Scientist: What is the target, and where does the binder sit?

Colleague: It is an anti-sigma factor antagonist, possibly just one domain of it. The binder, a nanobody, covers a site spanning parts of helices, strands and loops. All structures and outcomes here are computed, with each change judged by how a model rates the predicted interface, and none is measured.

Scientist: The target sequence is: MSFRVQREGPRVQLSGTVEHASAVAAREALVRALDGLSGEVVLELSGLESASSVSISVLLRVMAEADRRKLELRLESMPRRLFEMARVSGLDSILPIESLSG

The starting nanobody is: QVQLVESGGGLVQAGGSLRLSCAASGSFSRIYYQGWYRQAPGKQRELVATIGIFGSTNYADSVKGRFTISRDNAKNTVYLQMNSLKPEDTAVYYCRHRIKVDGLAKDYWGQGTQVTVSS

Predicted starting complex, target first:
Amino acid sequence: MSFRVQREGPRVQLSGTVEHASAVAAREALVRALDGLSGEVVLELSGLESASSVSISVLLRVMAEADRRKLELRLESMPRRLFEMARVSGLDSILPIESLSG
Amino acid sequence: QVQLVESGGGLVQAGGSLRLSCAASGSFSRIYYQGWYRQAPGKQRELVATIGIFGSTNYADSVKGRFTISRDNAKNTVYLQMNSLKPEDTAVYYCRHRIKVDGLAKDYWGQGTQVTVSS
Repeated sequence: MSFRVQREGPRVQLSGTVEHASAVAAREALVRALDGLSGEVVLELSGLESASSVSISVLLRVMAEADRRKLELRLESMPRRLFEMARVSGLDSILPIESLSG
Repeated sequence: QVQLVESGGGLVQAGGSLRLSCAASGSFSRIYYQGWYRQAPGKQRELVATIGIFGSTNYADSVKGRFTISRDNAKNTVYLQMNSLKPEDTAVYYCRHRIKVDGLAKDYWGQGTQVTVSS
């Protein structure tokens, strides 16, 4: 049910579960977390428990918004199950994944 | 392995133009970001211009209106058109590509090309 977005400087952590019902809220929270940032932004994902197409869709939308804001988004510690879900769809080739977790 | 090769630098008089090129070669699956950075003697390397995966561009304030970044995705090449050059643009220019290699995004840097702008 619940997700959490926490920001410390240019690092944004997404944790918990993103489902169909919470996808819009998660996307909006992540987009708000980009406010006032410049340069590189790290989205840290080790605490993200959901491995679904919804989670991937949210990440892609945040990536597009970061690009519009001229931010360089980097994805850190992507859970392996989520990475494998993206790979089945070919979407891992689009996401700027720096490292995997777990 | 991935290699970046810059070209197009040199000596030019103030007010002149140069076009830098940077081609990526080797085995890779996607380029996420490309950019140009420069380093003058005694200074830290600074961003000049970048272009993101979806095409948005970013420029240092000191070069806006004079420099244009562009790319040719078929050739894996990024360009920097530098117009209205000033002596303060004198520096070594480095290209950067952030590229997916072995499933993960990594930074690659060129060896640098000298740009010298004389009065």

Numbering runs sequentially along each chain, with no antibody scheme. We compare each candidate with the baseline, the best design so far. What about changing the binder's phenylalanine 54 to aspartate?

Colleague: Phe54, in CDR2, rests against the target's helical Met63, Ala64 and Asp67. The candidate is predicted to bind far more weakly. No reliable pose emerges, probably because a greasy ring gives way to a negative charge beside Asp67.

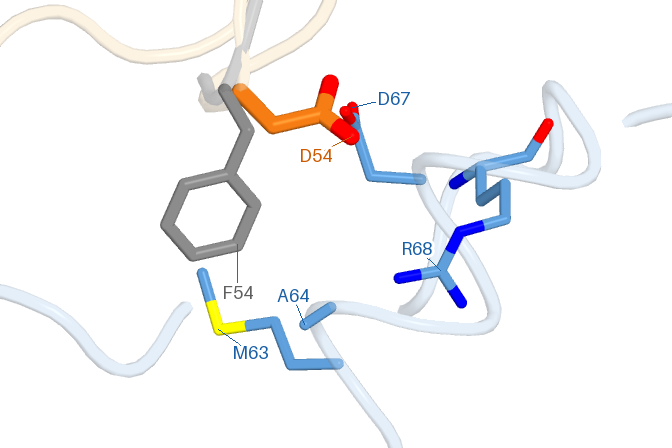
Phenylalanine 54 to aspartate, overlaid on the earlier pose near target Met63, Ala64, Asp67 and Arg68, with the old side chain gray, the new one orange and target residues blue. Dashes in these pictures mark polar contacts in a single prediction; a bond that most other predictions lack is treated as absent in the text.

Scientist: Nearby, what does serine 56 to glutamate do?

Colleague: Ser56 touches the target's Asp67 and hydrogen bonds to its backbone. The modelled interface deteriorates. Glutamate contacts Asp67 and Arg68 and forms a salt bridge with Lys70, but that apparently cannot make up for the lost hydrogen bond and an acid near Asp67.

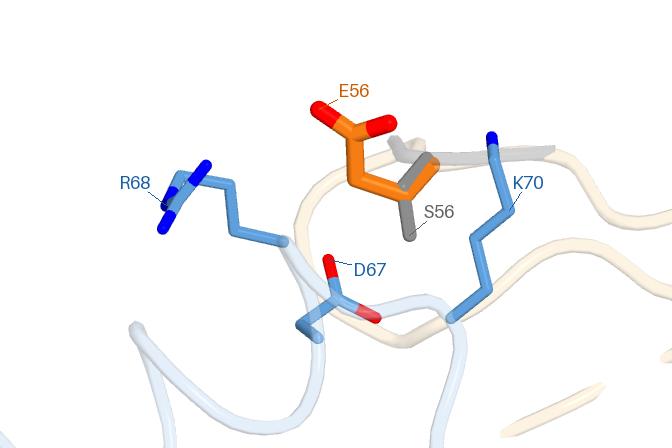
Serine 56 to glutamate, with target Asp67, Arg68 and Lys70.

Scientist: And glycine 55 to alanine, between those two?

Colleague: Gly55 only grazes the target's Asp67. Predicted affinity is about the same. Alanine is just as peripheral, so its methyl group seems to add little, and we keep glycine.

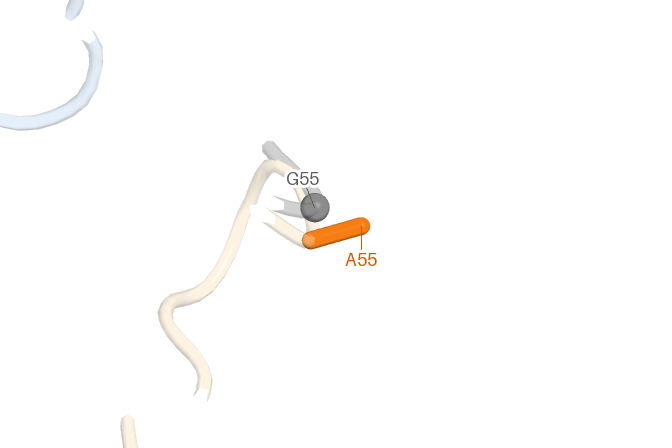
Glycine 55 to alanine, with no target residue near enough to draw.

Scientist: Suppose we combine tyrosine 32 to tryptophan with glycine 52 to proline.

Colleague: Tyr32, in CDR1, hydrogen bonds to the target backbone at Ser93 and Leu95 and lies against Ile94, Leu95 and Pro96. Gly52 brushes Asp67. The pair is predicted to impair binding. Tryptophan still nestles there but makes neither hydrogen bond, and proline has no consistent contact. The binder's Arg30 and Tyr33 also lose their bonds to the target backbone. Either the larger ring or the rigid proline could be responsible.

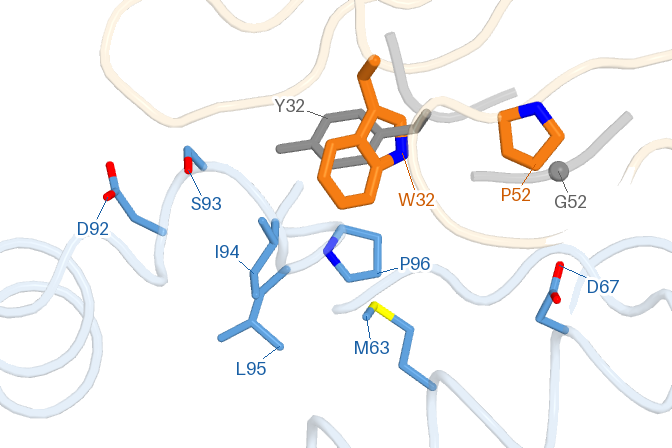
Tyrosine 32 to tryptophan and glycine 52 to proline, with target Met63, Asp67 and Asp92 through Pro96.

Scientist: How about phenylalanine 54 to asparagine with leucine 104 to valine?

Colleague: Phe54 covers the patch around the target's Met63, while Leu104, in CDR3, leans on Ile97. This is a large predicted loss, with no trustworthy pose. Given the aspartate result, removing the ring is a plausible cause, though the shorter valine may contribute.

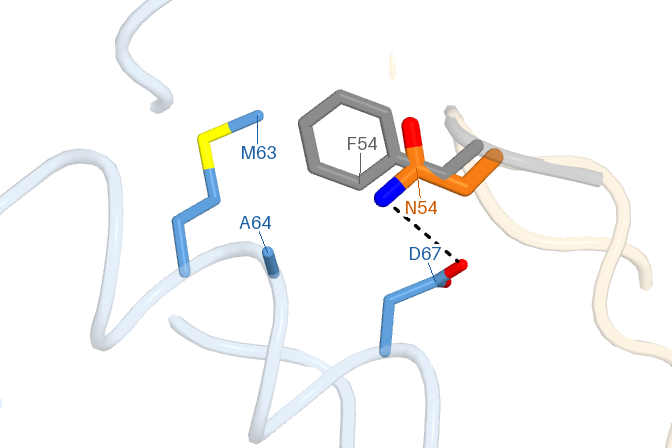
Phenylalanine 54 to asparagine, with target Met63, Ala64 and Asp67.

Scientist: What happens with arginine 30 to lysine?

Colleague: Arg30, in CDR1, hydrogen bonds to the backbone of the target's Ser93 and touches Ile94. The modelled interface is essentially unchanged in quality, and the baseline stays. Lysine hardly reaches Ser93, while the binder's Ile53 picks up Ile94. Arginine's contacts here appear dispensable.

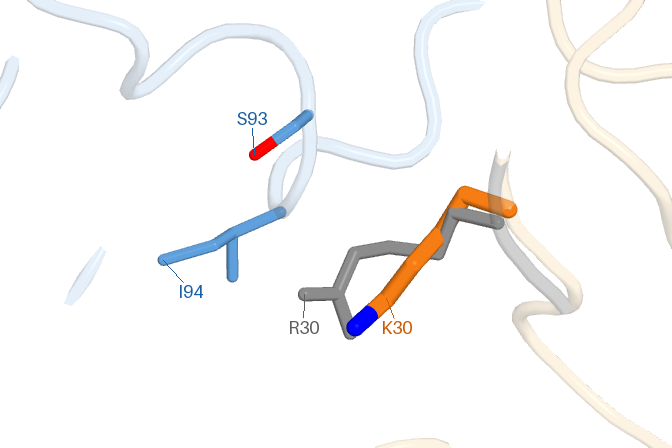
Arginine 30 to lysine, with target Ser93 and Ile94.

Scientist: And arginine 96 to threonine?

Colleague: The binder's Arg96, in CDR3, forms salt bridges with the target's Glu40 and Glu72, though it also sits near the positive Arg74. Predicted affinity is lower. Threonine makes no lasting contact, and the binder's Tyr33 loses its hydrogen bond to Leu73. Pairing with those acidic strands likely outweighs any repulsion from Arg74.

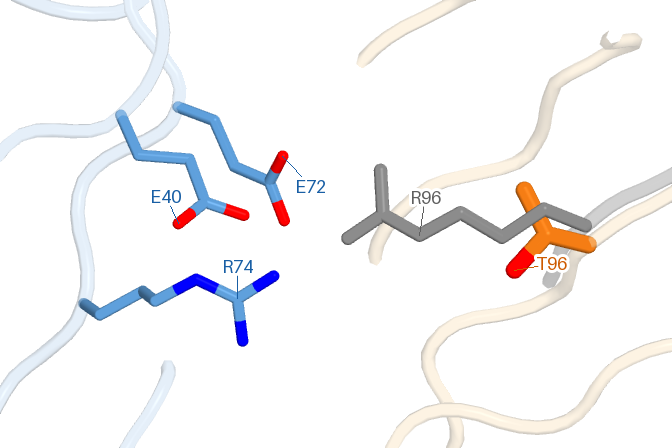
Arginine 96 to threonine, with target Glu40, Glu72 and Arg74.

Scientist: Back in CDR2, what about isoleucine 53 to phenylalanine?

Colleague: Ile53 sits against the target's Met63. There is no clear predicted gain or loss. The ring keeps Met63 and also reaches Ile94, so either hydrophobic side chain seems to fit. Isoleucine stays.

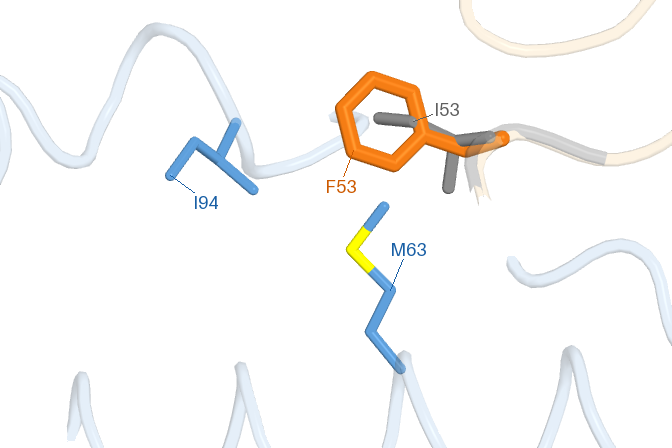
Isoleucine 53 to phenylalanine, with target Met63 and Ile94.

Scientist: How does arginine 30 to threonine fare together with glycine 103 to leucine?

Colleague: Arg30 has its contacts with the target's Ser93 and Ile94, and Gly103, in CDR3, just skims Phe83 and Ile97. This candidate is predicted to bind more tightly and becomes the baseline. Threonine keeps the hydrogen bond to the Ser93 backbone. Leucine settles against Phe83 and Arg87, and the neighboring binder residue Leu104 spreads onto Glu98, Ser99 and Leu100, although Ile53 leaves Met63. The added nonpolar contact is an appealing explanation, but neither change appears alone, so we cannot divide the credit.

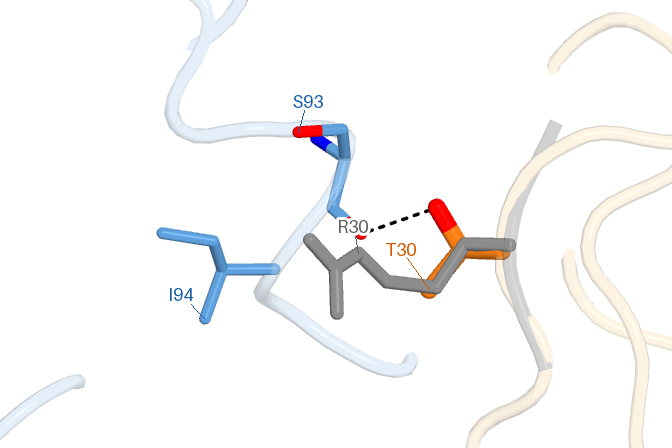
Arginine 30 to threonine, with target Ser93 and Ile94.

Scientist: From that baseline, what do tyrosine 33 to threonine and serine 56 to glycine do?

Colleague: Tyr33 lies against the target's Glu72 and hydrogen bonds to the Leu73 backbone, while Ser56 holds Asp67. The modelled interface deteriorates. Threonine bonds to Glu72 but no longer to Leu73, and glycine bonds to Asp67 through its own backbone. The smaller residues may fit less snugly, though their effects cannot be separated.

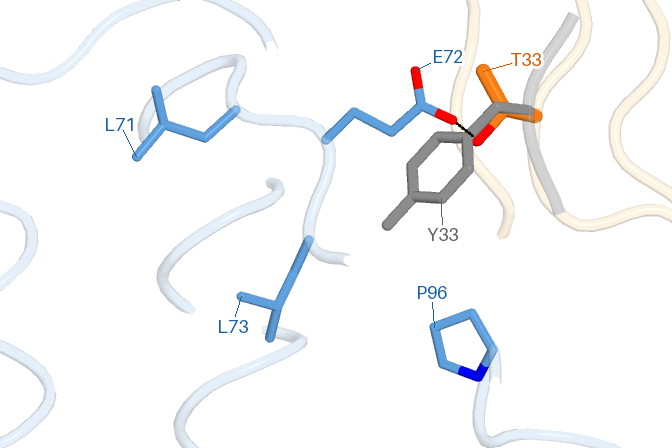
Tyrosine 33 to threonine, with target Leu71, Glu72, Leu73 and Pro96.

Scientist: What about lysine 100 to arginine?

Colleague: The binder's Lys100, in CDR3, forms a salt bridge with the target's Asp92 and touches Ser93. The change is predicted to improve binding, and we carry it forward. Arginine has the same partners, while the binder's Ile53 regains Met63 and Leu104 loses Ser99. The contacts don't clearly explain the gain, though arginine's flat guanidinium group may pair better with the carboxylate.

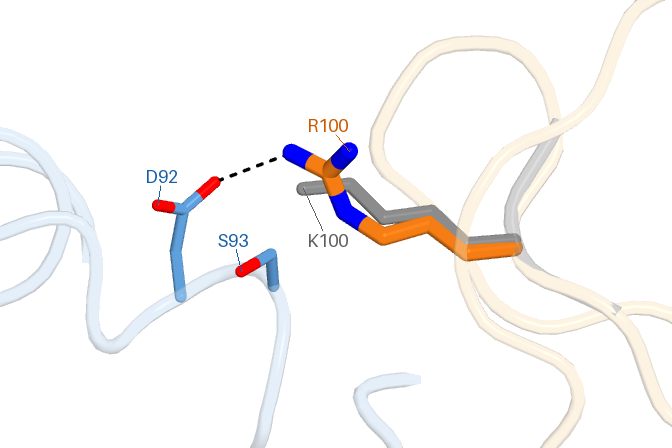
Lysine 100 to arginine, with target Asp92 and Ser93.

Scientist: Now take arginine 98 to tryptophan with arginine 100 to leucine.

Colleague: The binder's Arg98 forms a salt bridge with the target's Glu98 but also presses against the like-charged Arg74. Arg100 pairs with Asp92. Predicted affinity is far lower, and the model finds no convincing pose. Losing both salt bridges could explain it, as could tryptophan's bulk, but this pair cannot tell us which position matters.

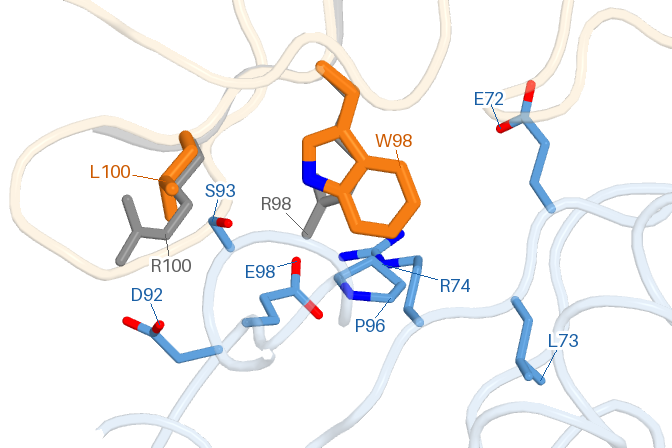
Arginine 98 to tryptophan and arginine 100 to leucine, with target Glu72, Leu73, Arg74, Asp92, Ser93, Pro96 and Glu98.

Scientist: And arginine 100 to threonine by itself?

Colleague: Arg100 again starts out on the target's Asp92 and Ser93. The result is a large predicted loss. Threonine scarcely meets Ser93, and the salt bridge is gone. This position seems to need a long, positive side chain, so leucine there might be enough to explain the previous outcome.

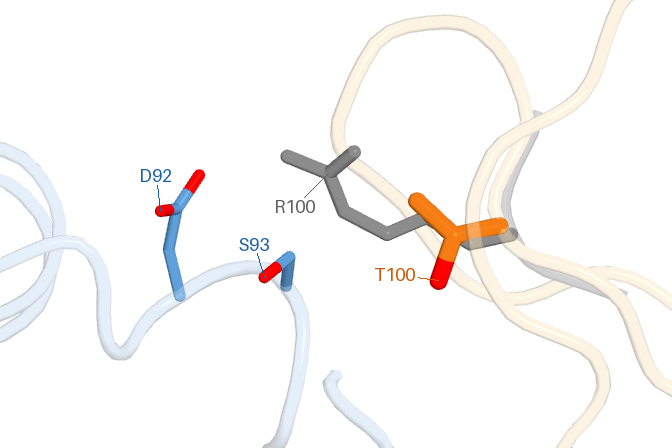
Arginine 100 to threonine, with target Asp92 and Ser93.

Scientist: What does tyrosine 33 to aspartate do?

Colleague: Tyr33 rests on the target's Glu72 and bonds to the Leu73 backbone. The candidate is predicted to bind more weakly. Aspartate loses both interactions and puts its negative charge near Glu72, so lost contact and repulsion probably both play a part.

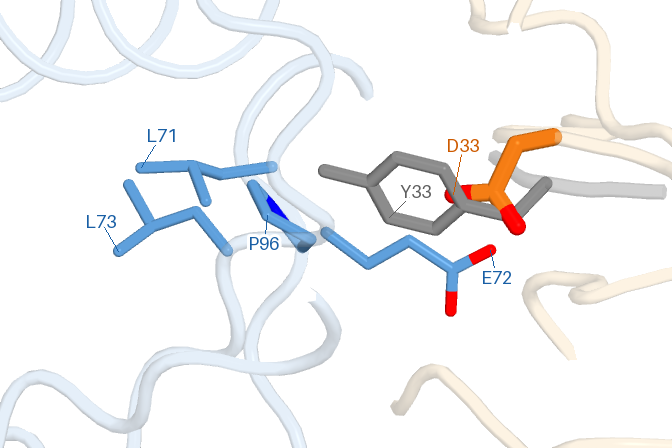
Tyrosine 33 to aspartate, with target Leu71, Glu72, Leu73 and Pro96.

Scientist: And tyrosine 32 to asparagine along with tyrosine 33 to phenylalanine?

Colleague: Both tyrosines bond to the target backbone, Tyr32 at Ser93 and Leu95, and Tyr33 at Leu73. The modelled interface deteriorates sharply. Asparagine touches Pro96 and bonds to Ile97 and Glu98 instead. Phenylalanine stays on Glu72 but has no hydroxyl to offer Leu73. The binder's Thr30 also loses its bond to Ser93. The tyrosines' original hydrogen bonds likely matter, though we cannot apportion the loss.

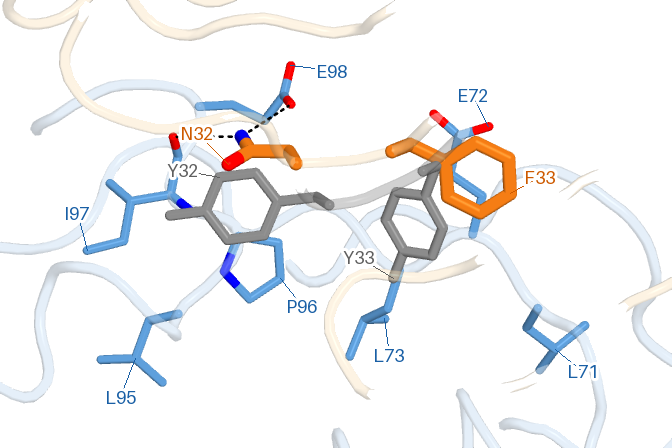
Tyrosine 32 to asparagine and tyrosine 33 to phenylalanine, with target Leu71 through Leu73 and Leu95 through Glu98.

Scientist: What about arginine 98 to phenylalanine?

Colleague: The binder's Arg98 lies against two target residues, attracted by Glu98 and repelled by Arg74. Predicted affinity is higher, making this the new baseline. Phenylalanine gives up the salt bridge but stays in contact with both, and the binder's Tyr33 gains contact with Leu73. A neutral ring plausibly relieves the repulsion and may form a cation–π interaction with Arg74. The earlier tryptophan doesn't contradict this, since it comes paired with the loss of Arg100.

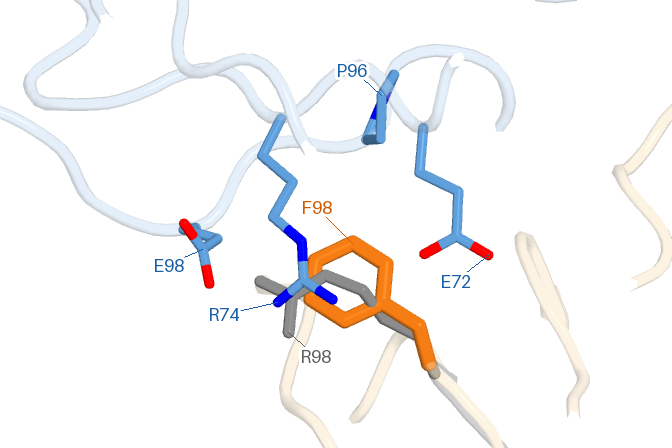
Arginine 98 to phenylalanine, with target Glu72, Arg74, Pro96 and Glu98.

Scientist: Which design comes out best overall?

Colleague: That one, which carries arginine 30 to threonine, arginine 98 to phenylalanine, lysine 100 to arginine and glycine 103 to leucine. It is predicted to bind far more tightly than the starting nanobody, with a confidently modelled interface.

Its sequence is: QVQLVESGGGLVQAGGSLRLSCAASGSFSTIYYQGWYRQAPGKQRELVATIGIFGSTNYADSVKGRFTISRDNAKNTVYLQMNSLKPEDTAVYYCRHFIRVDLLAKDYWGQGTQVTVSS

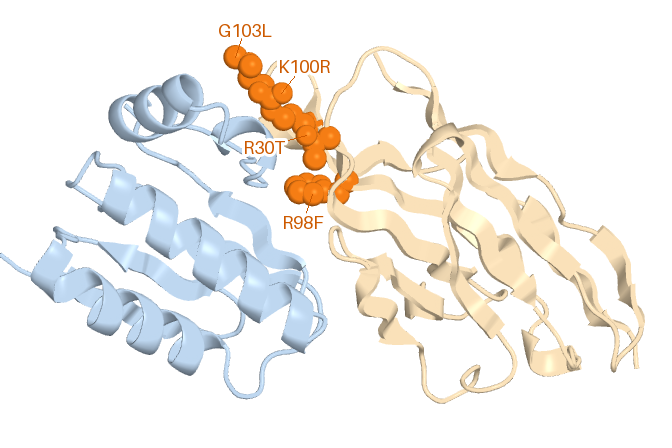
The whole final complex, with the target pale blue, the binder pale orange and side chains that differ from the start as orange spheres.

Scientist: So what does this target want from a binder?

Colleague: The predictions favor positive charge facing its acids, with the binder's Arg100 on Asp92 and Arg96 on Glu72, but a neutral ring at binder position 98, beside the target's Arg74. They favor Phe54 over the Met63 patch, tyrosines at 32 and 33 bonding to the target backbone, and serine at 56 against Asp67. Leucine at 103 appears to suit the target's Phe83 and Arg87, though its support is shared with Thr30. Binder positions 30, 53 and 55 tolerate the substitutions tried.

The predictions argue against acids at binder positions 33, 54 and 56, which face acidic target residues, and against trading Arg96 or Arg100 for short, neutral side chains. They also discourage giving up Phe54's ring or the tyrosines' hydrogen bonds, even when the replacement finds new contacts.